Changing an antibody Fv against a DUF4440 domain-containing protein from Algoriphagus

Target sequence: MQNFLIVLSFIFLFQSKPPELEYSLLNQVVGENGIKSIRSEFYSPKDKFRTYGEFSLAFERDILDPTKSFNLDSLFTGQQIRAFEQSLQTEKPKKVKPKMIQAQLSKTGYQLSFPLIQEGKNEEIYGLVFENVMSMESGGVILKLYRKEGKKWTLLHQTYVAIS

Starting Fv, numbered sequentially along each chain: VH: EVQLQQSGPELVKPGASVKISCKASGYNSTIPLMNWVKQSPEKSLEWIGEMNTLFNIITYNQNFKAKATLTVDQSSSTAYMQLKSLTSEDSAVYYCAREDLFGDFLKGQGLSVWGTGTTVTVSS VL: DIQMTQSPASLSASVGATVTITCRTSENIYGRVAWYQQRQGKSPQLLVYAASKLADGVPSRFSGSGSGTQYSLKINSLQSEDVARYYCQHYIKLPFTFGGGTQLEIK

Predicted complex (target, then binder):
Amino acid sequence: MQNFLIVLSFIFLFQSKPPELEYSLLNQVVGENGIKSIRSEFYSPKDKFRTYGEFSLAFERDILDPTKSFNLDSLFTGQQIRAFEQSLQTEKPKKVKPKMIQAQLSKTGYQLSFPLIQEGKNEEIYGLVFENVMSMESGGVILKLYRKEGKKWTLLHQTYVAIS
Amino acid sequence: EVQLQQSGPELVKPGASVKISCKASGYNSTIPLMNWVKQSPEKSLEWIGEMNTLFNIITYNQNFKAKATLTVDQSSSTAYMQLKSLTSEDSAVYYCAREDLFGDFLKGQGLSVWGTGTTVTVSS
Amino acid sequence: DIQMTQSPASLSASVGATVTITCRTSENIYGRVAWYQQRQGKSPQLLVYAASKLADGVPSRFSGSGSGTQYSLKINSLQSEDVARYYCQHYIKLPFTFGGGTQLEIK
Repeated sequence: MQNFLIVLSFIFLFQSKPPELEYSLLNQVVGENGIKSIRSEFYSPKDKFRTYGEFSLAFERDILDPTKSFNLDSLFTGQQIRAFEQSLQTEKPKKVKPKMIQAQLSKTGYQLSFPLIQEGKNEEIYGLVFENVMSMESGGVILKLYRKEGKKWTLLHQTYVAIS
Repeated sequence: EVQLQQSGPELVKPGASVKISCKASGYNSTIPLMNWVKQSPEKSLEWIGEMNTLFNIITYNQNFKAKATLTVDQSSSTAYMQLKSLTSEDSAVYYCAREDLFGDFLKGQGLSVWGTGTTVTVSS
Repeated sequence: DIQMTQSPASLSASVGATVTITCRTSENIYGRVAWYQQRQGKSPQLLVYAASKLADGVPSRFSGSGSGTQYSLKINSLQSEDVARYYCQHYIKLPFTFGGGTQLEIK
């Protein structure tokens, strides 16, 4: 009885909660980039990864320092990497919630994806964000991986995954 | 499919400079990244550097940092490599090379597209 | 810099044979290896990437394998058109480096 009631209460509370982890990451991304305004609709990467493995191949070299490399195997199991790829195919919120974001909302300009939150090895929490800058002078899509460290997120790696 | 057409052979004197061109044509001929590779007469391959036009970042192999200068002219979809102070050790075939694209994405395939090659011969 | 040690430097085999070319790396490159074929007088062409994935149009008699610091290119049912020079290369980070190459001949 008690375990059943606890499980039901947790499920109900989880389903009714706002996406606090996702917005904590979004607000950090906005802050660290000095972004005053973002597009009111989230970027959807759903159709950009068509086959298993493309995600891993796109994530190797740091875009701003290509002498650095990053390998997801150090942080995630193969099953967890597949979970990231599968979550790219799921429906995500389409609109940024104005009350939860520390930026002005606009119809144009800098665009973020709804973050993918995933557990890695050793129960660390990671967040994956796509930044669509294709409407800017040097356009493209940047993929960023963060690790949650207390109340803040640490950027571990970024790579260019699309070109305008 | 993108194709990379390079300039023709160069026969030059020691101490001279040469500027090799690499013209991108075909689908998505914009040049976001371009790599250059030297092939010695002994057929060894050596990476020279990469030009990233998206962030204006040039990364050189340490051995070529004083030798090579990489540039891109996007209006003509042409990448350039200038080699200066040529010696007989610079006699080689030089290639431009880059990744192909999968739709809008980089395929992560290493150097999947290679130029036609430019032979440089430095003679006394 | 990551060193790529390719062997053998030259290789001679009969038509129909199976041959294997190997690359050892000075550090783990997590499968980010490419293999190139260069026929006499031509530019290199990509055969294999990500250790084991065939580039478009490459015959299935070519295969790649390996992990960590050791990788291989295998050619089954060797044909006369396979006479070429073969190179491995890592692409995990800059600077890129190449193996010394393997000259393949038909005996």

All structures and effects on binding here are computed predictions, not measurements.

With heavy Asn52Ala and light Phe96Glu, predicted binding is greatly diminished. Heavy Asn52 in CDR-H2 only grazes target Ile63, and light Phe96 in CDR-L3 has no consistent partner, so their contacts explain little. The mutant cannot be placed reliably, and the starting Fv remains the working design.

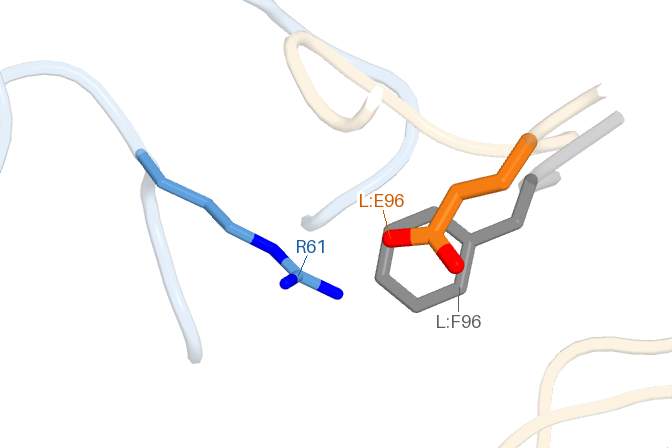
Light Phe96Glu near target Arg61, with the old side chain gray, the new one orange and target residues blue. Only one of the repeated predictions is pictured each time, with dashes for its possible hydrogen bonds; the discussion ignores those that don't recur across predictions.

The heavy Pro32Val and Leu106Phe mutant is expected to bind more tightly than the working design. Heavy Val32 in CDR-H1 rests on target Ile163, as proline did. In CDR-H3, Leu106 meets only Ile163, whereas Phe106 also reaches target Ile63, Tyr160 and Val161 and forms a backbone hydrogen bond with Val161. The ring plausibly covers this hydrophobic patch better, though valine may contribute too. Both changes are kept.

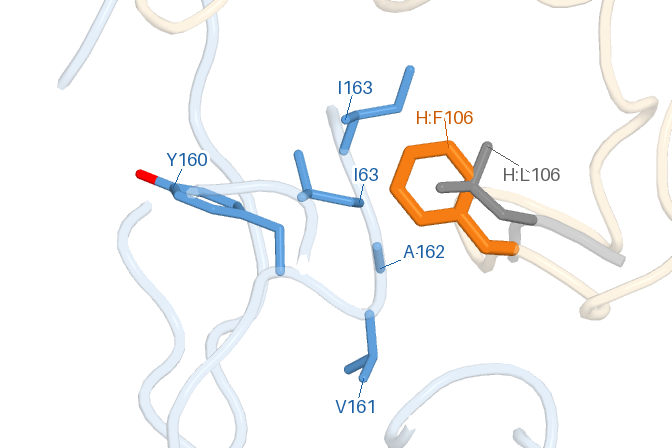
Heavy Leu106Phe with target Ile63 and Tyr160 through Ile163.

Following light Ala50Phe and Ile92Leu, the modelled complex is less stable. Light position 50 in CDR-L2 still lies against target Leu57, and position 92 in CDR-L3 against Ser69. The extra bulk at 50 finds no new partner, but the contacts don't explain the drop. Neither change is kept.

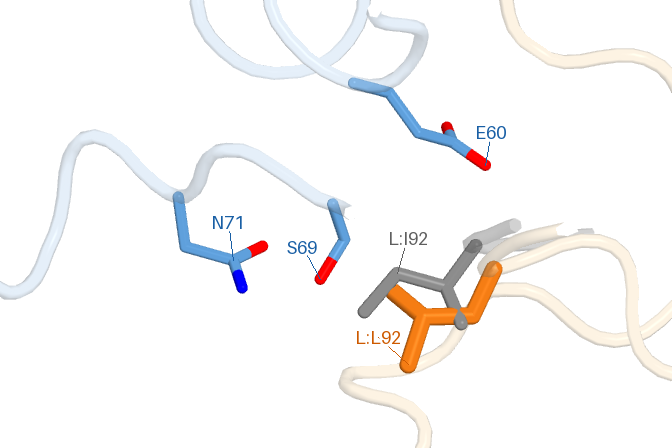
Light Ile92Leu with target Glu60, Ser69 and Asn71.

In the presence of heavy Asn52Asp, Ile57Met and Gly108Trp, predicted binding is enhanced. Heavy position 52 trades a hydrogen bond to the target Ile63 backbone for one to Tyr160, whose hydroxyl could suit a carboxylate. Heavy Met57 in CDR-H2 settles against target Leu64, which isoleucine was only brushing. Heavy Gly108 in CDR-H3 skims target Leu57 and Ala58, while tryptophan spans Glu60, Arg61 and Tyr160 and hydrogen-bonds to the Tyr160 backbone. The whole Fv also shifts, bringing heavy Thr30 and Leu33 onto the target, so credit can't be assigned. All three changes join the working design.

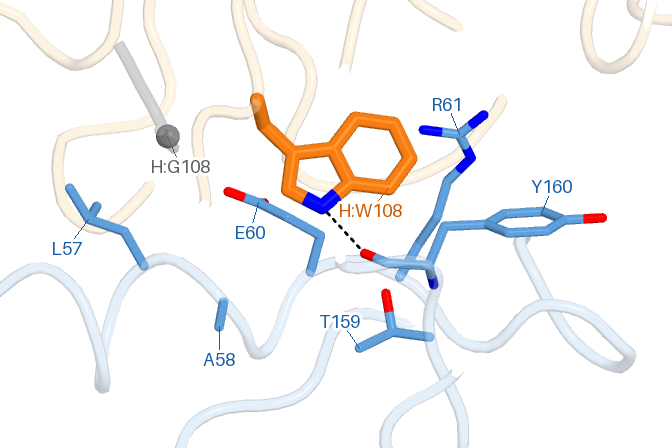
Heavy Gly108Trp with target Leu57, Ala58, Glu60, Arg61, Thr159 and Tyr160.

The heavy Asp104Trp and light Ile92Thr mutant is predicted to bind far less tightly. Heavy Asp104 in CDR-H3 gives up a salt bridge with target Arg50, and tryptophan instead touches a broad surface including Tyr43, Phe49 and Val161. Light Thr92 stays on target Ser69. Elsewhere, heavy Phe55 leaves target Leu64 and light Arg32 loses its salt bridge with Glu60. The large ring may win its contacts by unsettling others. Both changes are dropped.

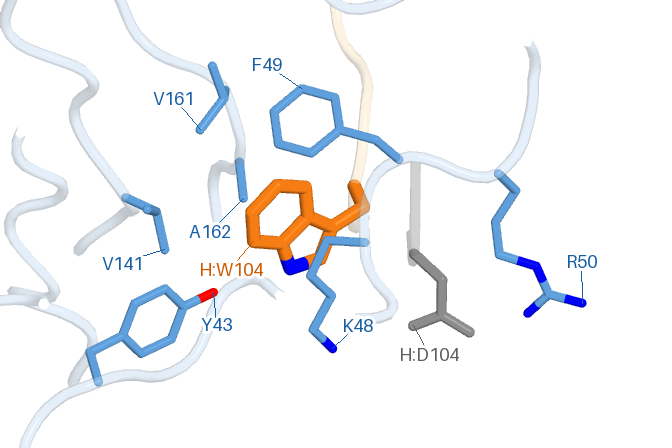
Heavy Asp104Trp with target Tyr43, Lys48, Phe49, Arg50, Val141, Val161 and Ala162.

After heavy Leu33Asn and Phe102Ser, the computed complex is much less stable. Heavy Leu33 in CDR-H1 lies on target Tyr160 and Ile163, and heavy Phe102 in CDR-H3 on Ile163 and Ser164. No dependable binding orientation emerges, perhaps because smaller polar residues cover this greasy strand poorly. The working design stands.

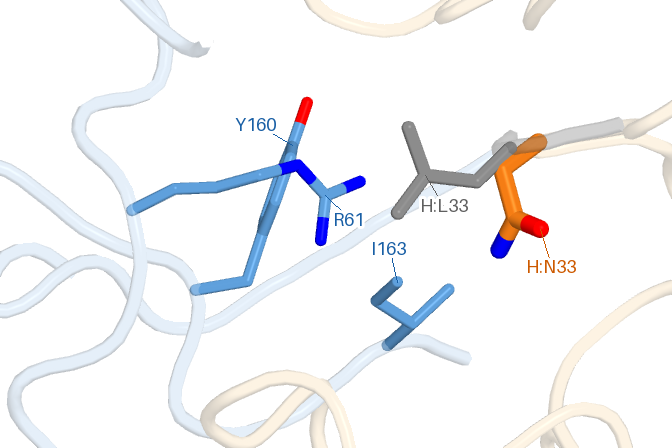
Heavy Leu33Asn, laid onto the earlier design's pose, with target Arg61, Tyr160 and Ile163.

With heavy Leu101Asp, light Arg32Gly and light Ile92Ala, predicted binding falls sharply. Heavy Leu101 in CDR-H3 contacts target Ala162 and Ile163 and pairs backbones with Ile163. Light Arg32 in CDR-L1 bonds to the target Ser56 backbone and Glu60, and light Ile92 touches Ser69. A charge against the hydrophobic strand could be costly, as could trimming either light side chain, but the mutant has no reliable placement to inspect. It is discarded.

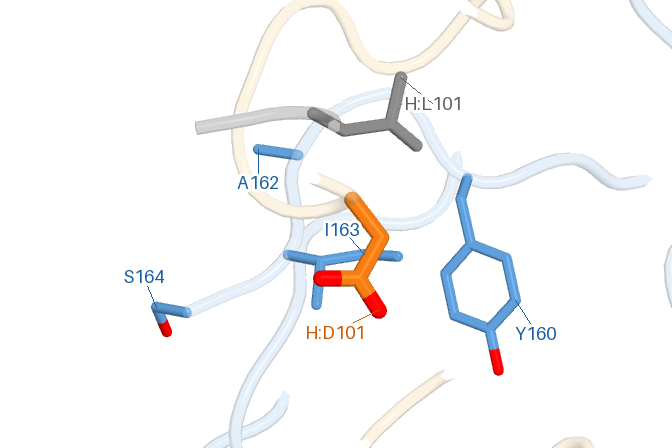
Heavy Leu101Asp, laid onto the earlier design's pose, with target Tyr160, Ala162, Ile163 and Ser164.

The heavy Gly103Phe and light Lys93Arg mutant is expected to bind about as tightly as the working design. Neither residue at heavy 103 in CDR-H3 engages the target steadily. Light Lys93 in CDR-L3 touches target Thr67, and arginine adds Lys68 and a hydrogen bond to Ser69. The added contacts bring no clear net gain, and neither change is adopted.

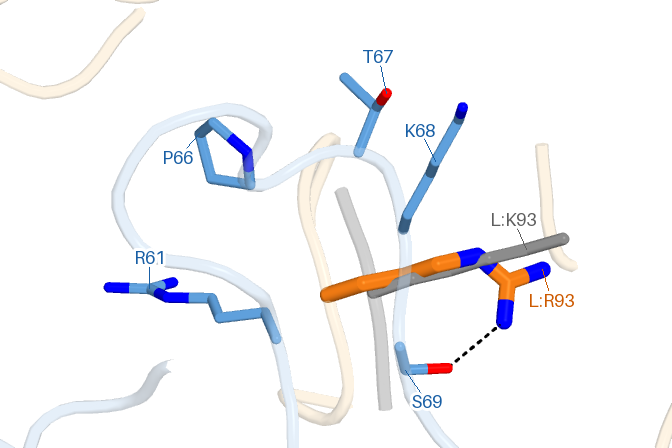
Light Lys93Arg with target Arg61 and Pro66 through Ser69.

Following heavy Phe106Pro and light Tyr91Thr, the modelled complex is far less stable. Heavy Phe106, by now resting on target Phe49 and Val161, gives way to a proline that meets Leu57 instead. Light position 91 in CDR-L3 makes only glancing contact either way. Proline removes the aromatic ring and restricts the backbone, a plausible cause, though light Tyr91 may also support the loops. Both are rejected.

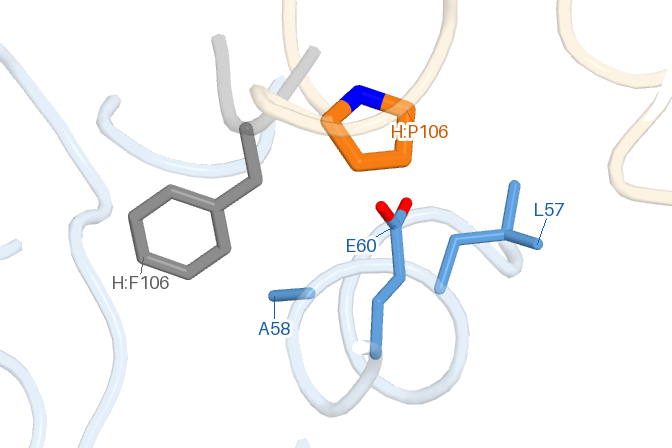
Heavy Phe106Pro, with the old binder laid onto the new pose, beside target Leu57, Ala58 and Glu60.

In the presence of heavy Leu54Gln and Phe106Leu, predicted binding is diminished. Heavy Gln54 in CDR-H2 keeps leucine's contact with target Tyr160, though it is more polar. Heavy Leu106 loses target Phe49 and merely brushes Glu54 and Val161, while heavy Leu101 loses its backbone bond to Ile163. This fits a preference for the ring at 106 without isolating it. The working design is unchanged.

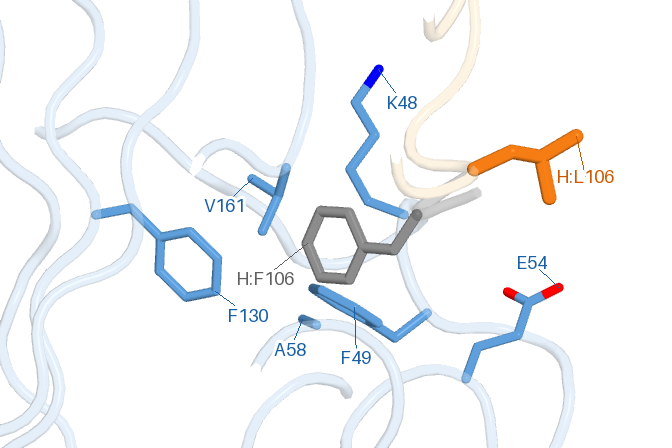
Heavy Phe106Leu with target Lys48, Phe49, Glu54, Ala58, Phe130 and Val161.

The heavy Thr30Asn and Asp52His mutant is predicted to bind much less tightly. Heavy Thr30 in CDR-H1 touches target Ser138, and heavy Asp52 hydrogen-bonds to Tyr160. The mutant has no trustworthy docked position. Since alanine at 52 also accompanied a large drop, the site may want a compact polar group like Asn or Asp, though both mutants carry a second change. This pair is set aside.

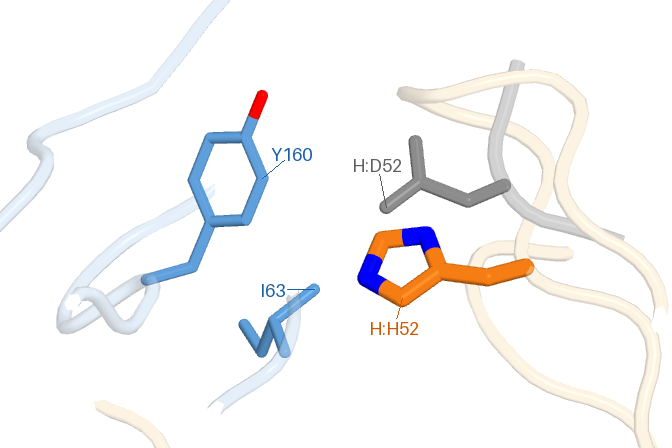
Heavy Asp52His with target Ile63 and Tyr160.

After heavy Phe106Ile and light Ile92Val, the computed complex is less stable. Heavy Ile106 lies along target Tyr160, Val161 and Ala162 and gains a backbone bond to Val161, but loses Phe49. Heavy Leu101 again loses its bond to target Ile163, and light Val92 stays on Ser69. Hydrophobicity alone seems not to replace phenylalanine's shape and reach. Neither change stays.

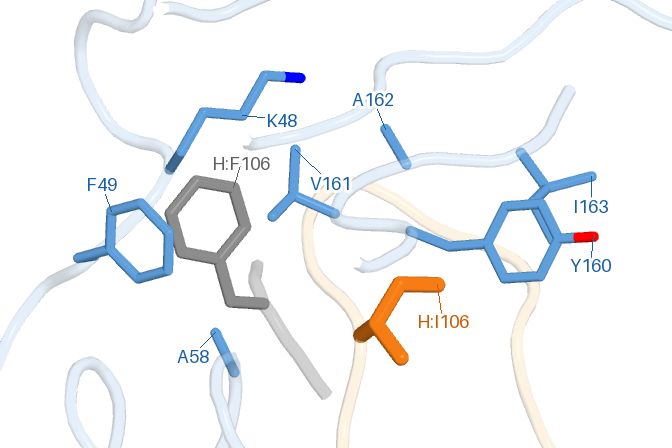
Heavy Phe106Ile with target Lys48, Phe49, Ala58 and Tyr160 through Ile163.

With heavy Phe102Val and light Ile92Thr, predicted binding is weaker. Heavy Val102 loses phenylalanine's contacts with target Ile163 and Ser164, probably because it is too short, and neighbouring Leu101 loses its backbone bond. Light Thr92 keeps target Ser69. As in the earlier Thr92 mutant, heavy Phe55 leaves target Leu64 and light Arg32 loses its salt bridge, so threonine may share the blame. Both are dropped.

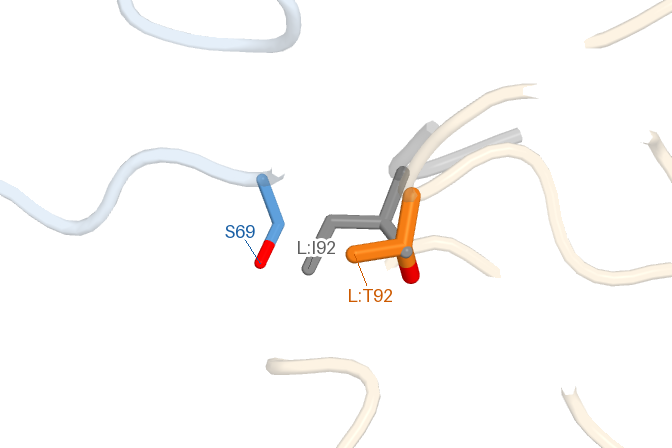
Light Ile92Thr with target Ser69.

The heavy Leu101Met and light Arg32Pro mutant is expected to bind less tightly. Heavy Met101 still touches target Ile163 but lacks the Ala162 contact and the backbone bond, suggesting leucine seats the loop better. Light Pro32 touches target Glu60 but cannot supply arginine's charge or its hydrogen bond to Ser56. The working design stays.

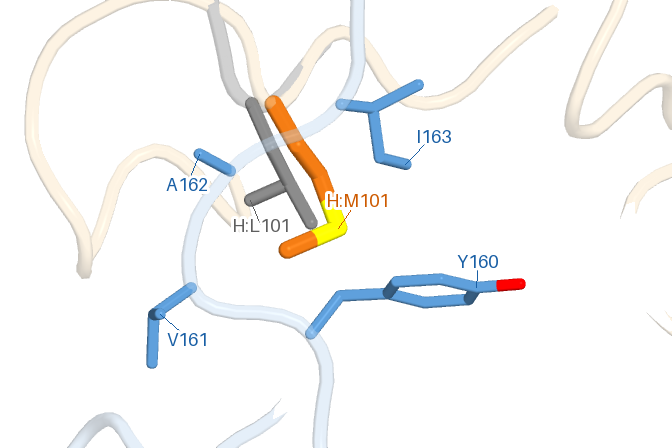
Heavy Leu101Met with target Tyr160 through Ile163.

Following heavy Phe105Glu and Trp108Tyr, the modelled complex is more stable. Heavy position 105 only skims target Lys48 and Val161 before and after, and Tyr108 keeps none of tryptophan's contacts steadily. Instead, heavy Gln109 gains hydrogen bonds to target Glu60 and the Leu57 backbone. Light Arg32 loses its salt bridge, and heavy Glu99 comes close to the like-charged target Glu60. The benefit may be indirect, with CDR-H3 resettling around a smaller ring and a glutamate better suited to solvent. Both changes are carried forward.

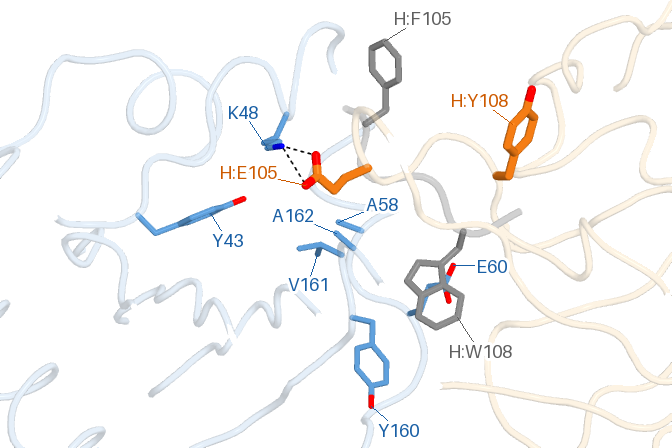
Heavy Phe105Glu and Trp108Tyr with target Tyr43, Lys48, Ala58, Glu60 and Tyr160 through Ala162.

In the presence of heavy Lys107Val and light Tyr30Asn, predicted binding is greatly diminished. Heavy Lys107 in CDR-H3 has no regular partner, while valine reaches target Leu57. Light Tyr30 in CDR-L1 rests on target Asn71, which the shorter asparagine loses, only grazing Leu57. Heavy Gln109 also loses its hydrogen bonds, and these losses probably outweigh the new contacts. The mutant is discarded.

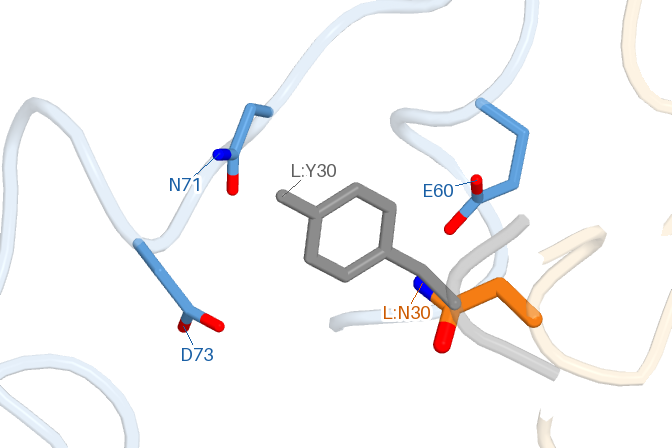
Light Tyr30Asn with target Glu60, Asn71 and Asp73.

The heavy Glu99Arg, light Ile92Tyr and light Leu94Asp mutant is predicted to bind far less tightly. Heavy Glu99 in CDR-H3 sits near target Glu60 but forms a salt bridge with Arg61, so reversing its charge could simply swap one repulsion for another. Light Ile92 touches target Ser69, and light Leu94 lies on Arg61 and Pro66, pairing backbones with Pro66. Aspartate would remove that nonpolar cover. With no credible placement, the causes can't be separated, and none of the changes is kept.

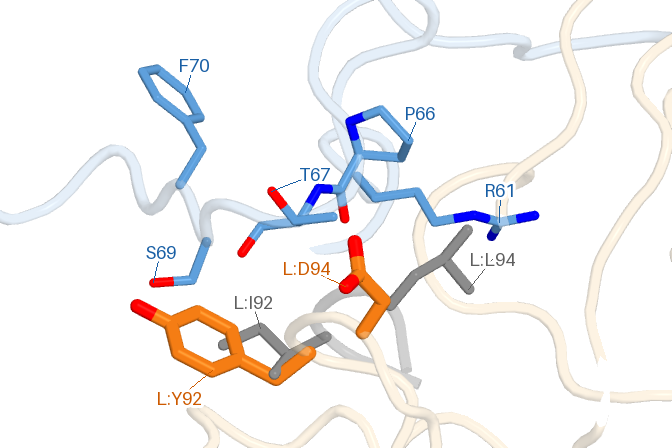
Light Ile92Tyr and Leu94Asp, laid onto the earlier design's pose, with target Arg61, Pro66, Thr67, Ser69 and Phe70.

The best design overall carries heavy Pro32Val, Asn52Asp, Ile57Met, Phe105Glu, Leu106Phe and Gly108Tyr, with the light chain unchanged. It is predicted to bind far better than the start, with moderate confidence in the modelled interface.

Final sequence: VH: EVQLQQSGPELVKPGASVKISCKASGYNSTIVLMNWVKQSPEKSLEWIGEMDTLFNMITYNQNFKAKATLTVDQSSSTAYMQLKSLTSEDSAVYYCAREDLFGDEFKYQGLSVWGTGTTVTVSS VL: DIQMTQSPASLSASVGATVTITCRTSENIYGRVAWYQQRQGKSPQLLVYAASKLADGVPSRFSGSGSGTQYSLKINSLQSEDVARYYCQHYIKLPFTFGGGTQLEIK

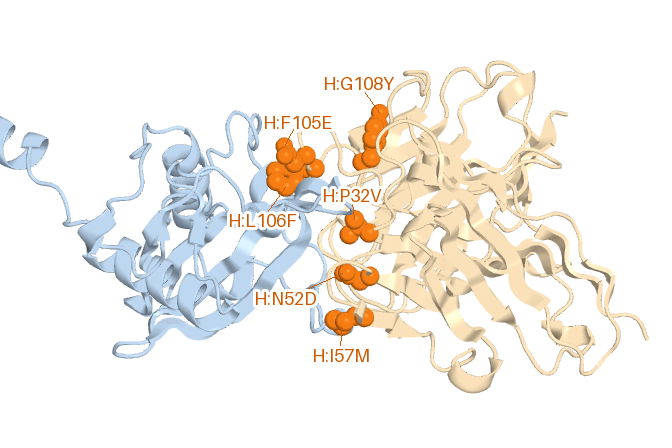
The final complex, with the target pale blue, the binder pale orange and side chains that differ from the start as orange spheres.

The predictions favor hydrophobic cover of the target strand from Tyr160 to Ile163, supplied by heavy Val32, Leu33, Leu54 and Leu101, with Leu101 also pairing backbones with Ile163. They favor phenylalanine at heavy 106, reaching target Phe49 and Val161, and nonpolar heavy Phe55 and Met57 at target Leu64. The favored polar partners are heavy Asp52 for target Tyr160, heavy Glu50 and Glu99 for Arg61, and heavy Gln109 for Glu60. On the light chain, they favor keeping Tyr30 at target Asn71, Arg32 bonding to the Ser56 backbone, Ile92 at Ser69 and Leu94 at Pro66.

Since every mutant combines changes, the warnings are inferences too. The predictions argue against polar replacements along the hydrophobic strand, smaller residues at heavy 102 or 106, tryptophan at heavy 104 and a positive charge facing target Arg61. Extra contacts are a poor reason to keep a change if they come at the expense of those already holding the loops in place.